Side-chain swaps in a minibinder against an IclR-type helix-turn-helix protein

The target is an HTH iclR-type domain-containing protein from Pseudonocardiaceae, possibly a single domain of it.

Target sequence: MQVDERELLRARSVAIFGNRYVAEVVLAIAALAPRAEDRVTVRMLATRTGLADNLVRPVIRRLVEAGVLRSLPQERPRGASYHQVHFGEGVWEALTSTCRLLHRSA

The starting design is a helical minibinder of 91 residues: DEEDEELDEEIEKLIESLFKFLENYSSPTSFRIVFRILTWLFENFPLSPRNKRKLRRVAKQLKRKARALGGGDDELEERIEELLEELDEEQ

Here is the predicted structure of the unmutated complex.
Amino acid sequence: MQVDERELLRARSVAIFGNRYVAEVVLAIAALAPRAEDRVTVRMLATRTGLADNLVRPVIRRLVEAGVLRSLPQERPRGASYHQVHFGEGVWEALTSTCRLLHRSA
Amino acid sequence: DEEDEELDEEIEKLIESLFKFLENYSSPTSFRIVFRILTWLFENFPLSPRNKRKLRRVAKQLKRKARALGGGDDELEERIEELLEELDEEQ
């Protein structure tokens, strides 16, 4: 069950989004940042997903470029980069609903 | 059956979110992603008549947006037309 389901989700993530890890990273963001004031970092998402930072970071970059996430100003030059979900009209909801259905339909 | 009703509601939510997504995004990449989601839903889930009608509305909006972009993406427009024809035949 568990290993095959993960690889199936990743295959579906490639088919829909062009990246193996978009679906599981989006689901992790939804779990960790359900409200607009919640914040996430690459490290938090890597811990939640079990993925290495270098696999999570490109997904976060794509989501920021698409306007789904926004990067918050850093207080320190070398501090952690925090991100928030931009709850735009339908965008985040479409992404999370898609990923939930991709995960559910095994 | 409660599981079928819950799935139908989740699918309805997704379709409504795709309509809103298309209102806010107009890139060729976005259109291909939406098309892939619509096709996947149509091929993999038992869609209620209500959800088939909603999916058809999103597909029509997608077609209009793809044309308005000044599209040289004739292949995507053809594939959207094929999906619309299949939806109409399964009413």

The site on the target combines helical residues, among them R12, I16, F17, A66, V91, A94, T98, L101, L102 and R104, with loop residues around G67 and H86 to G90. All structures and effects here are computed, from comparisons of predicted interfaces, and none is measured. Each round makes swaps in the working design, the best binder so far.

1. The swaps are E to Q at position 10, L to Q at 14, S to P at 17 and F to L at 45. Binder E10 forms a salt bridge with target R104, L14 rests on target A94, S97, T98 and L101, S17 on target E93 and A94, and F45 on target L101. The predicted effect on affinity is strongly detrimental. No reliable pose emerges. A polar amide on a largely nonpolar patch and a proline within helix 1 are both plausible causes.

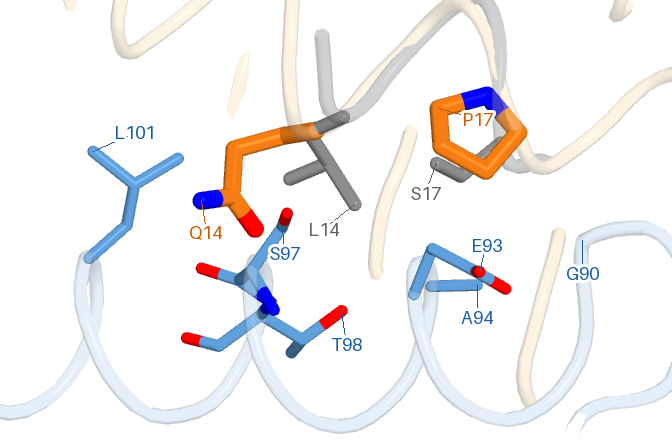
L to Q at 14 and S to P at 17, overlaid on the earlier pose near target E93, A94, T98 and L101, with old side chains gray, new ones orange and target residues blue. In every panel, a dashed line is a polar contact in that particular model; the description keeps to bonds found in a majority of the models.

2. This round changes L to Y at position 7, L to W at 14, I to S at 33 and I to F at 37. Besides the patch under binder L14, these residues cover target R104 (from L7), F17 (from I33), and I16 and T98 (from I37). Predicted binding goes down sharply. The binder cannot be placed with confidence. The larger rings may crowd the interface, while serine offers target F17 little nonpolar surface.

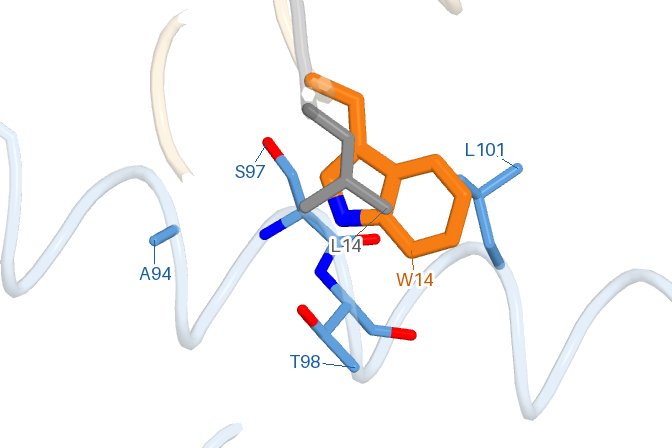
L to W at 14, overlaid on the earlier pose, with target A94, S97, T98 and L101.

3. The variant carries E to Q at position 10, N to R at 24, Y to H at 25 and W to V at 40. Binder E10 pairs with target R104, N24 hydrogen-bonds to the target backbone at E89, Y25 lies against target V91, and W40 covers target L101 and L102. The variant's predicted affinity decreases greatly. Its pose is uncertain. Valine cannot span the surface that tryptophan does, although any of the swaps could contribute.

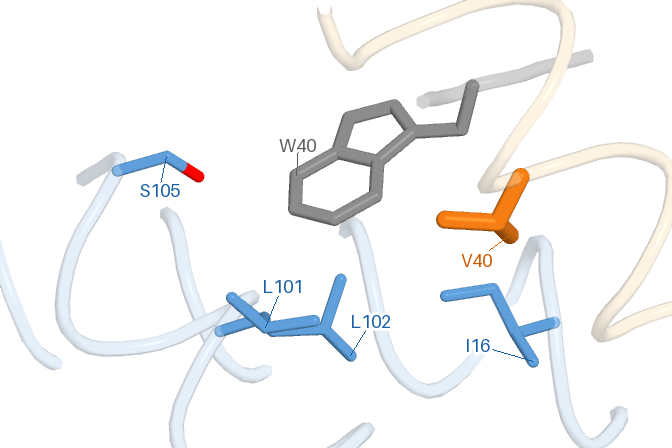
W to V at 40, with target I16, L101, L102 and S105.

4. The swaps are L to N at position 7, L to E at 14, Y to L at 25 and I to F at 37. The old residues meet target R104, the A94 to L101 patch, V91, and I16 and T98, respectively. Modelled binding is far worse than that of the working design. No dependable pose is found. Burying a charge at binder position 14 is likely to be costly, though that swap is not tested alone.

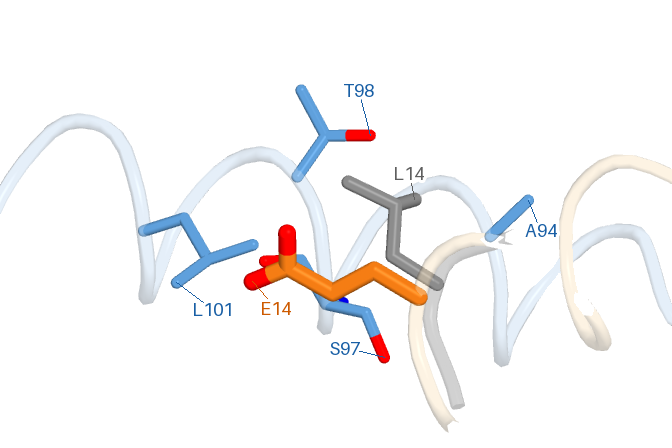
L to E at 14, overlaid on the earlier pose, with target A94, S97, T98 and L101.

5. This round changes E to W at position 10, K to Q at 20, F to I at 21 and I to L at 37. Binder E10 pairs with target R104, K20 lies along target E89 and G90, F21 sits on target V91, and I37 on target I16 and T98. The expected effect on affinity is heavily detrimental. With no trustworthy pose, the cause stays open, and the bulk of tryptophan is only one candidate. The starting design remains the working design.

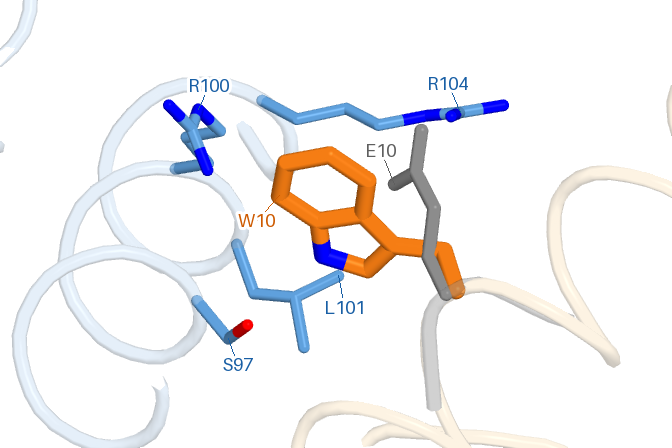
E to W at 10, overlaid on the earlier pose, with target S97, R100, L101 and R104.

6. The swaps are D to Q at position 4, L to F at 18, F to V at 21 and E to S at 90. Binder L18 grazes target A94 and F21 sits on target V91, while binder D4 and E90 have no lasting contact. Predicted binding goes up, and all four swaps are carried forward. Binder V21 keeps the contact with target V91, F18 brushes target T98, and S17 leaves target E93. Positions 4 and 90 still make no steady contact. Moving the ring from 21 to 18 may seat helix 1 better, but no swap can be credited individually.

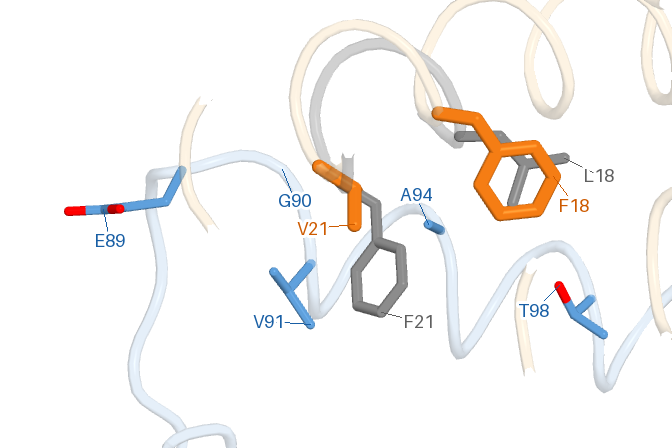
F to V at 21 and L to F at 18, with target V91, A94 and T98.

7. The variant carries N to R at position 24 and L to V at 87. Binder N24 hydrogen-bonds to the target backbone at E89, and L87 has no steady contact. The variant's predicted affinity increases greatly, and it becomes the working design. Binder R24 lightly touches target A66, G67, H86, G88, E89 and V91, while V87 stays clear. The salt bridge from binder E10 to target R104 disappears, as does the packing of binder L14 on target L101 and of S17 on target A94. Arginine's reach and charge may suit these loops with their acidic E89, but such light contacts do not fully explain the gain, and V87 may share in it. The same arginine was in round 3, where the accompanying swaps may have masked any benefit.

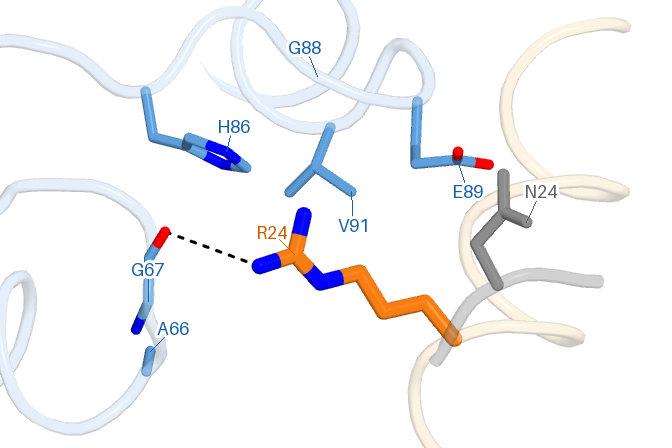
N to R at 24, with target A66, G67, H86, G88, E89 and V91.

8. The swaps are S to K at position 17 and S to D at 26. Binder S17 skims target G90 and A94, and S26 has no steady contact. Predicted binding is much worse than that of the working design. Binder K17 lies against target E93 and A94, D26 finds no partner, and the salt bridge from binder E10 to target R104 returns. These added contacts do not account for the loss.

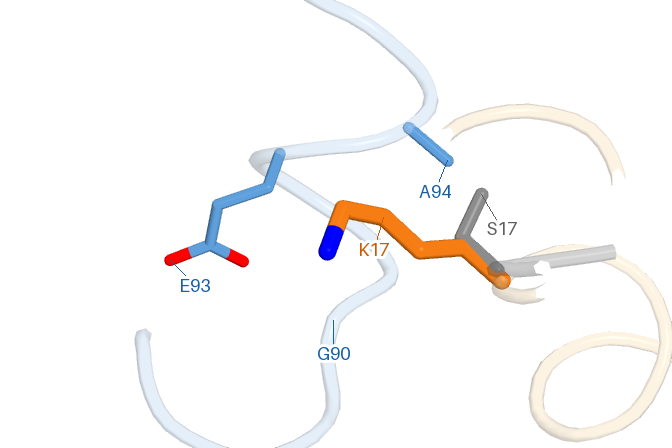
S to K at 17, with target G90, E93 and A94.

9. This round changes E to Q at position 10 and R to Y at 36. Binder E10 now rests on target L101, while R36 lies against target I16 and hydrogen-bonds to its backbone. The computed effect on affinity is severely detrimental. The pose is unresolved. A rigid tyrosine probably cannot reproduce arginine's hydrogen bond, although Q10 may also matter.

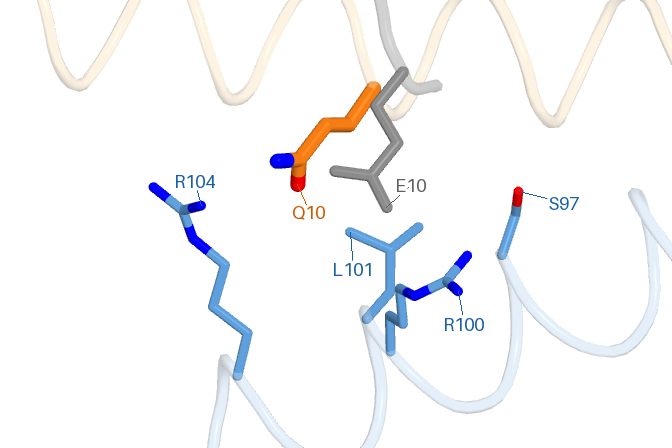
E to Q at 10, with target S97, R100, L101 and R104.

10. The swaps are E to A at position 10, I to V at 33, W to Y at 40 and F to Y at 45. Binder E10 and F45 touch target L101, I33 touches target F17, and W40 now spans target R12, L101 and L102. Predicted binding goes down. Binder Y40 hydrogen-bonds to target R12 and still packs on R12 and L102, but loses L101. Binder Y45 keeps target L101 and adds a hydrogen bond to its backbone, and V33 keeps target F17. Binder A10 has no steady contact, and V21 leaves target V91. The new hydrogen bonds apparently do not repay the lost packing.

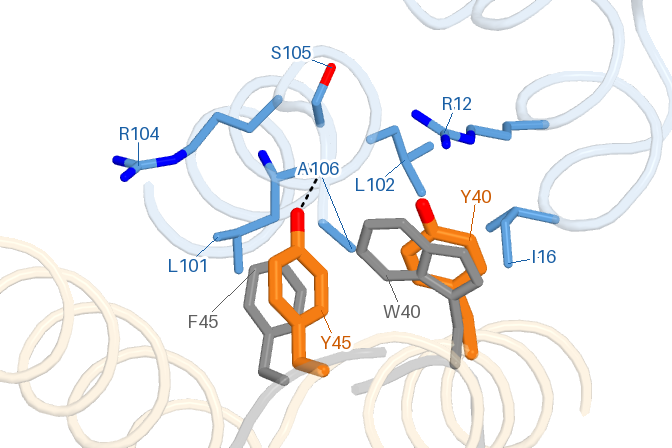
W to Y at 40 and F to Y at 45, with target R12, I16, L101 and L102.

11. The variant carries R to L at position 24, R to E at 36, L to K at 41 and F to Y at 45. Binder R24 skims the target loops, R36 bonds to the target backbone at I16, and L41 and F45 meet target L101, the former only lightly. The variant's expected affinity decreases steeply. No credible pose results. Glutamate cannot donate arginine's hydrogen bond, and lysine brings charge beside a nonpolar patch, so several causes are possible.

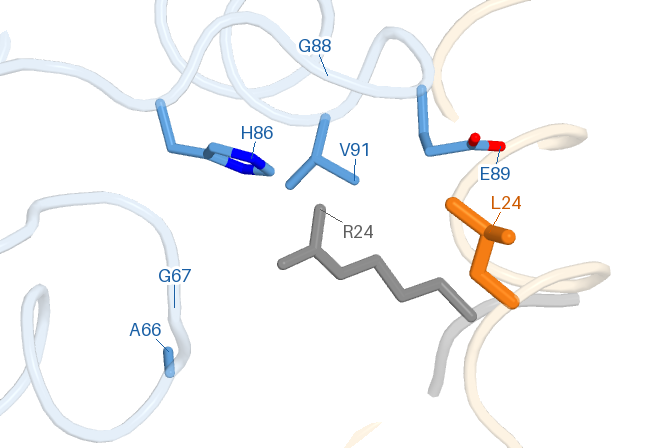
R to L at 24, overlaid on the earlier pose, with target A66, G67, H86, G88, E89 and V91.

12. The swaps are L to S at position 7, I to M at 11, Y to L at 25 and W to E at 40. Binder L7 lies on target R104, I11 grazes target L101, and W40 spans target R12, L101 and L102. Binder Y25 sits on target V91 and now hydrogen-bonds to the target backbone at A66. Modelled binding falls far below that of the working design. The pose shifts: binder S7 loses contact, M11 still grazes target L101, L25 moves to target E89 and E40 to target I16. Binder I33 and R36 let go of target F17 and I16. New contacts from binder E10, F18 and V21 do not compensate, which suggests that the aromatics at 25 and 40 help hold the pose.

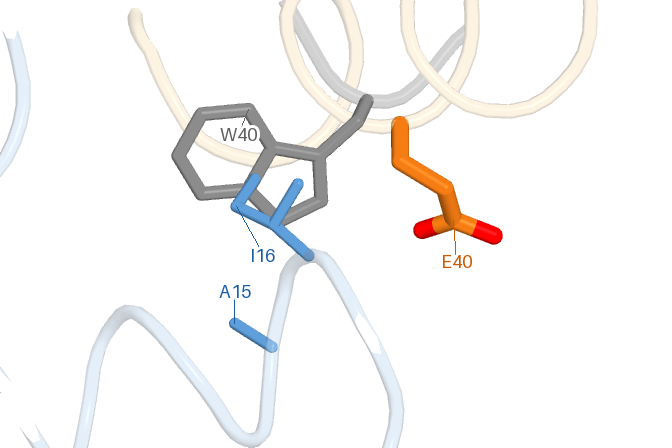
W to E at 40, with the old binder overlaid on the new pose near target A15 and I16.

13. This round changes W to V at position 40 and N to D at 44. Binder W40 covers target R12, L101 and L102, while N44 has no steady contact. The predicted effect on affinity is strongly detrimental. Binder V40 reaches only target I16, and D44 forms a salt bridge with target R12. Binder E10 trades target L101 for a salt bridge with R104, L14 slides from target A94 to T98, L41 settles on target L101, and V21 leaves target V91. The salt bridges seem a poor substitute for tryptophan's broad face, though D44 may itself be harmful.

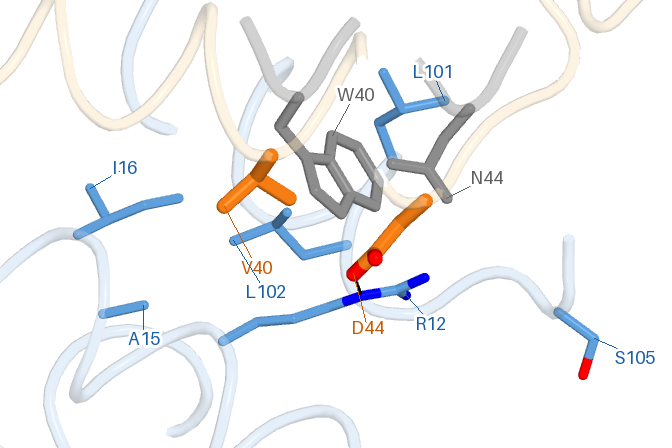
W to V at 40 and N to D at 44, with target R12, I16, L101 and L102.

14. The swaps are K to F at position 20 and N to D at 44. Binder K20 just reaches target E89, and N44 has no lasting partner. Computed binding goes down steeply. Binder F20 only grazes target E89, D44 makes no steady contact, and W40 loses target R12. Binder E10 regains target R104, and S17 regains target A94. Removing a positive charge near target E89 may hurt, as may D44, which is shared with round 13.

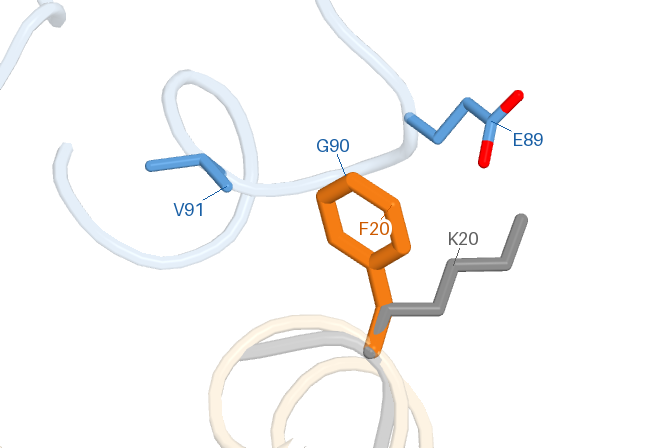
K to F at 20, with target E89, G90 and V91.

15. The variant carries L to M at position 7, E to V at 10, L to G at 14 and R to Q at 24. The old residues meet target R104, L101, A94 and the loops around G67 and E89, respectively. The variant's predicted affinity decreases greatly. Its placement is unreliable. Glycine removes a packing side chain and tends to weaken a helix, and glutamine lacks arginine's charge and length, so either may contribute.

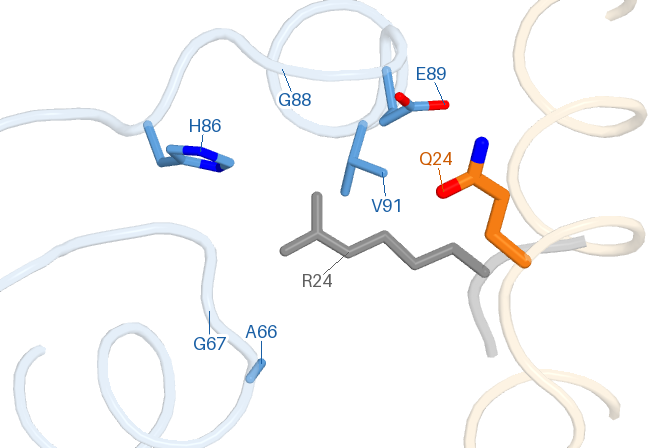
R to Q at 24, overlaid on the earlier pose, with target A66, G67, H86, G88, E89 and V91.

16. The swaps are R to L at position 24, I to W at 33, R to W at 36 and I to L at 37. Binder R24 skims the target loops, I33 sits on target F17, R36 bonds to target I16, and I37 touches target I16 and T98. Expected binding is far worse than that of the working design. No convincing pose is obtained. Two tryptophans may overfill the space between helix 2 and the target, and both arginines are lost as well.

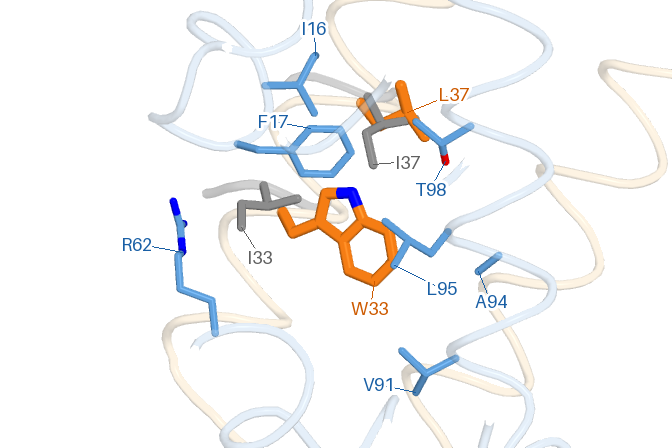
I to W at 33 and I to L at 37, with target I16, F17 and T98.

17. This round changes Y to H at position 25 and L to I at 41. Binder Y25 rests on target V91 and hydrogen-bonds to the target backbone at A66, while L41 grazes target L101. The predicted effect on affinity is heavily detrimental. Binder H25 keeps target V91 but loses the hydrogen bond, I41 has no steady contact, and E10 again pairs with target R104. Histidine is probably too short to stand in for tyrosine's hydroxyl, although I41 may add to the loss.

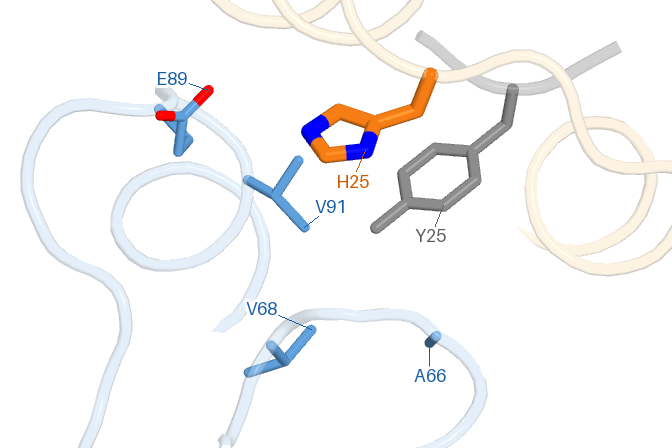
Y to H at 25, with target A66, V68, E89 and V91.

The best design overall is that of round 7, which has a confidently predicted interface and is expected to bind far better than the start. It carries binder Q4, F18, V21, R24, V87 and S90.

Final sequence: DEEQEELDEEIEKLIESFFKVLERYSSPTSFRIVFRILTWLFENFPLSPRNKRKLRRVAKQLKRKARALGGGDDELEERIEELLEEVDESQ

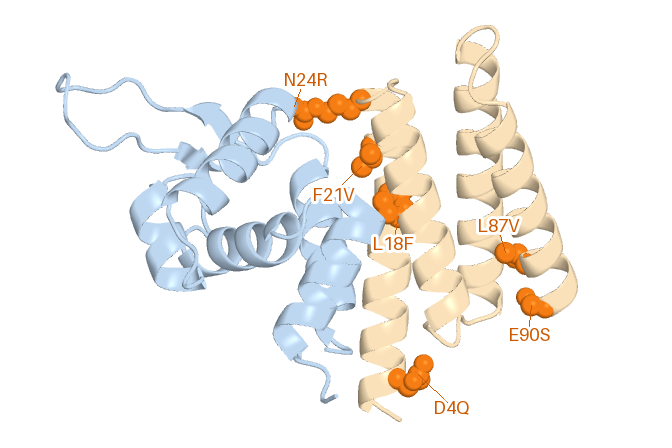
The final complex, with the target pale blue, the binder pale orange and side chains that differ from the start as orange spheres.

The predictions favor a binder that covers the target's nonpolar helical surface and anchors to its backbone, although every swap was tested in company and individual roles are inferred. On helix 1, they favor leucines at 7 and 14 against target R104 and A94, glutamate at 10 against target L101, phenylalanine at 18 together with a compact valine at 21 on target V91, and a long, positive arginine at 24 near the target loops. Binder Y25 and R36 supply hydrogen bonds to the target backbone at A66 and I16. Isoleucines at 33 and 37 fit target F17, I16 and T98, a broad tryptophan at 40 spans target R12, L101 and L102, and phenylalanine at 45 adds cover on target L101.

The predictions disfavor variants with polar, tiny or very bulky residues at binder position 14, larger rings at 33 or 37, smaller side chains at 40, proline within helix 1, or replacements for Y25 and R36. They also give no reason to trade packing for salt bridges: the pairing of binder E10 with target R104 is absent from the best design and returns in several variants predicted to bind far more weakly.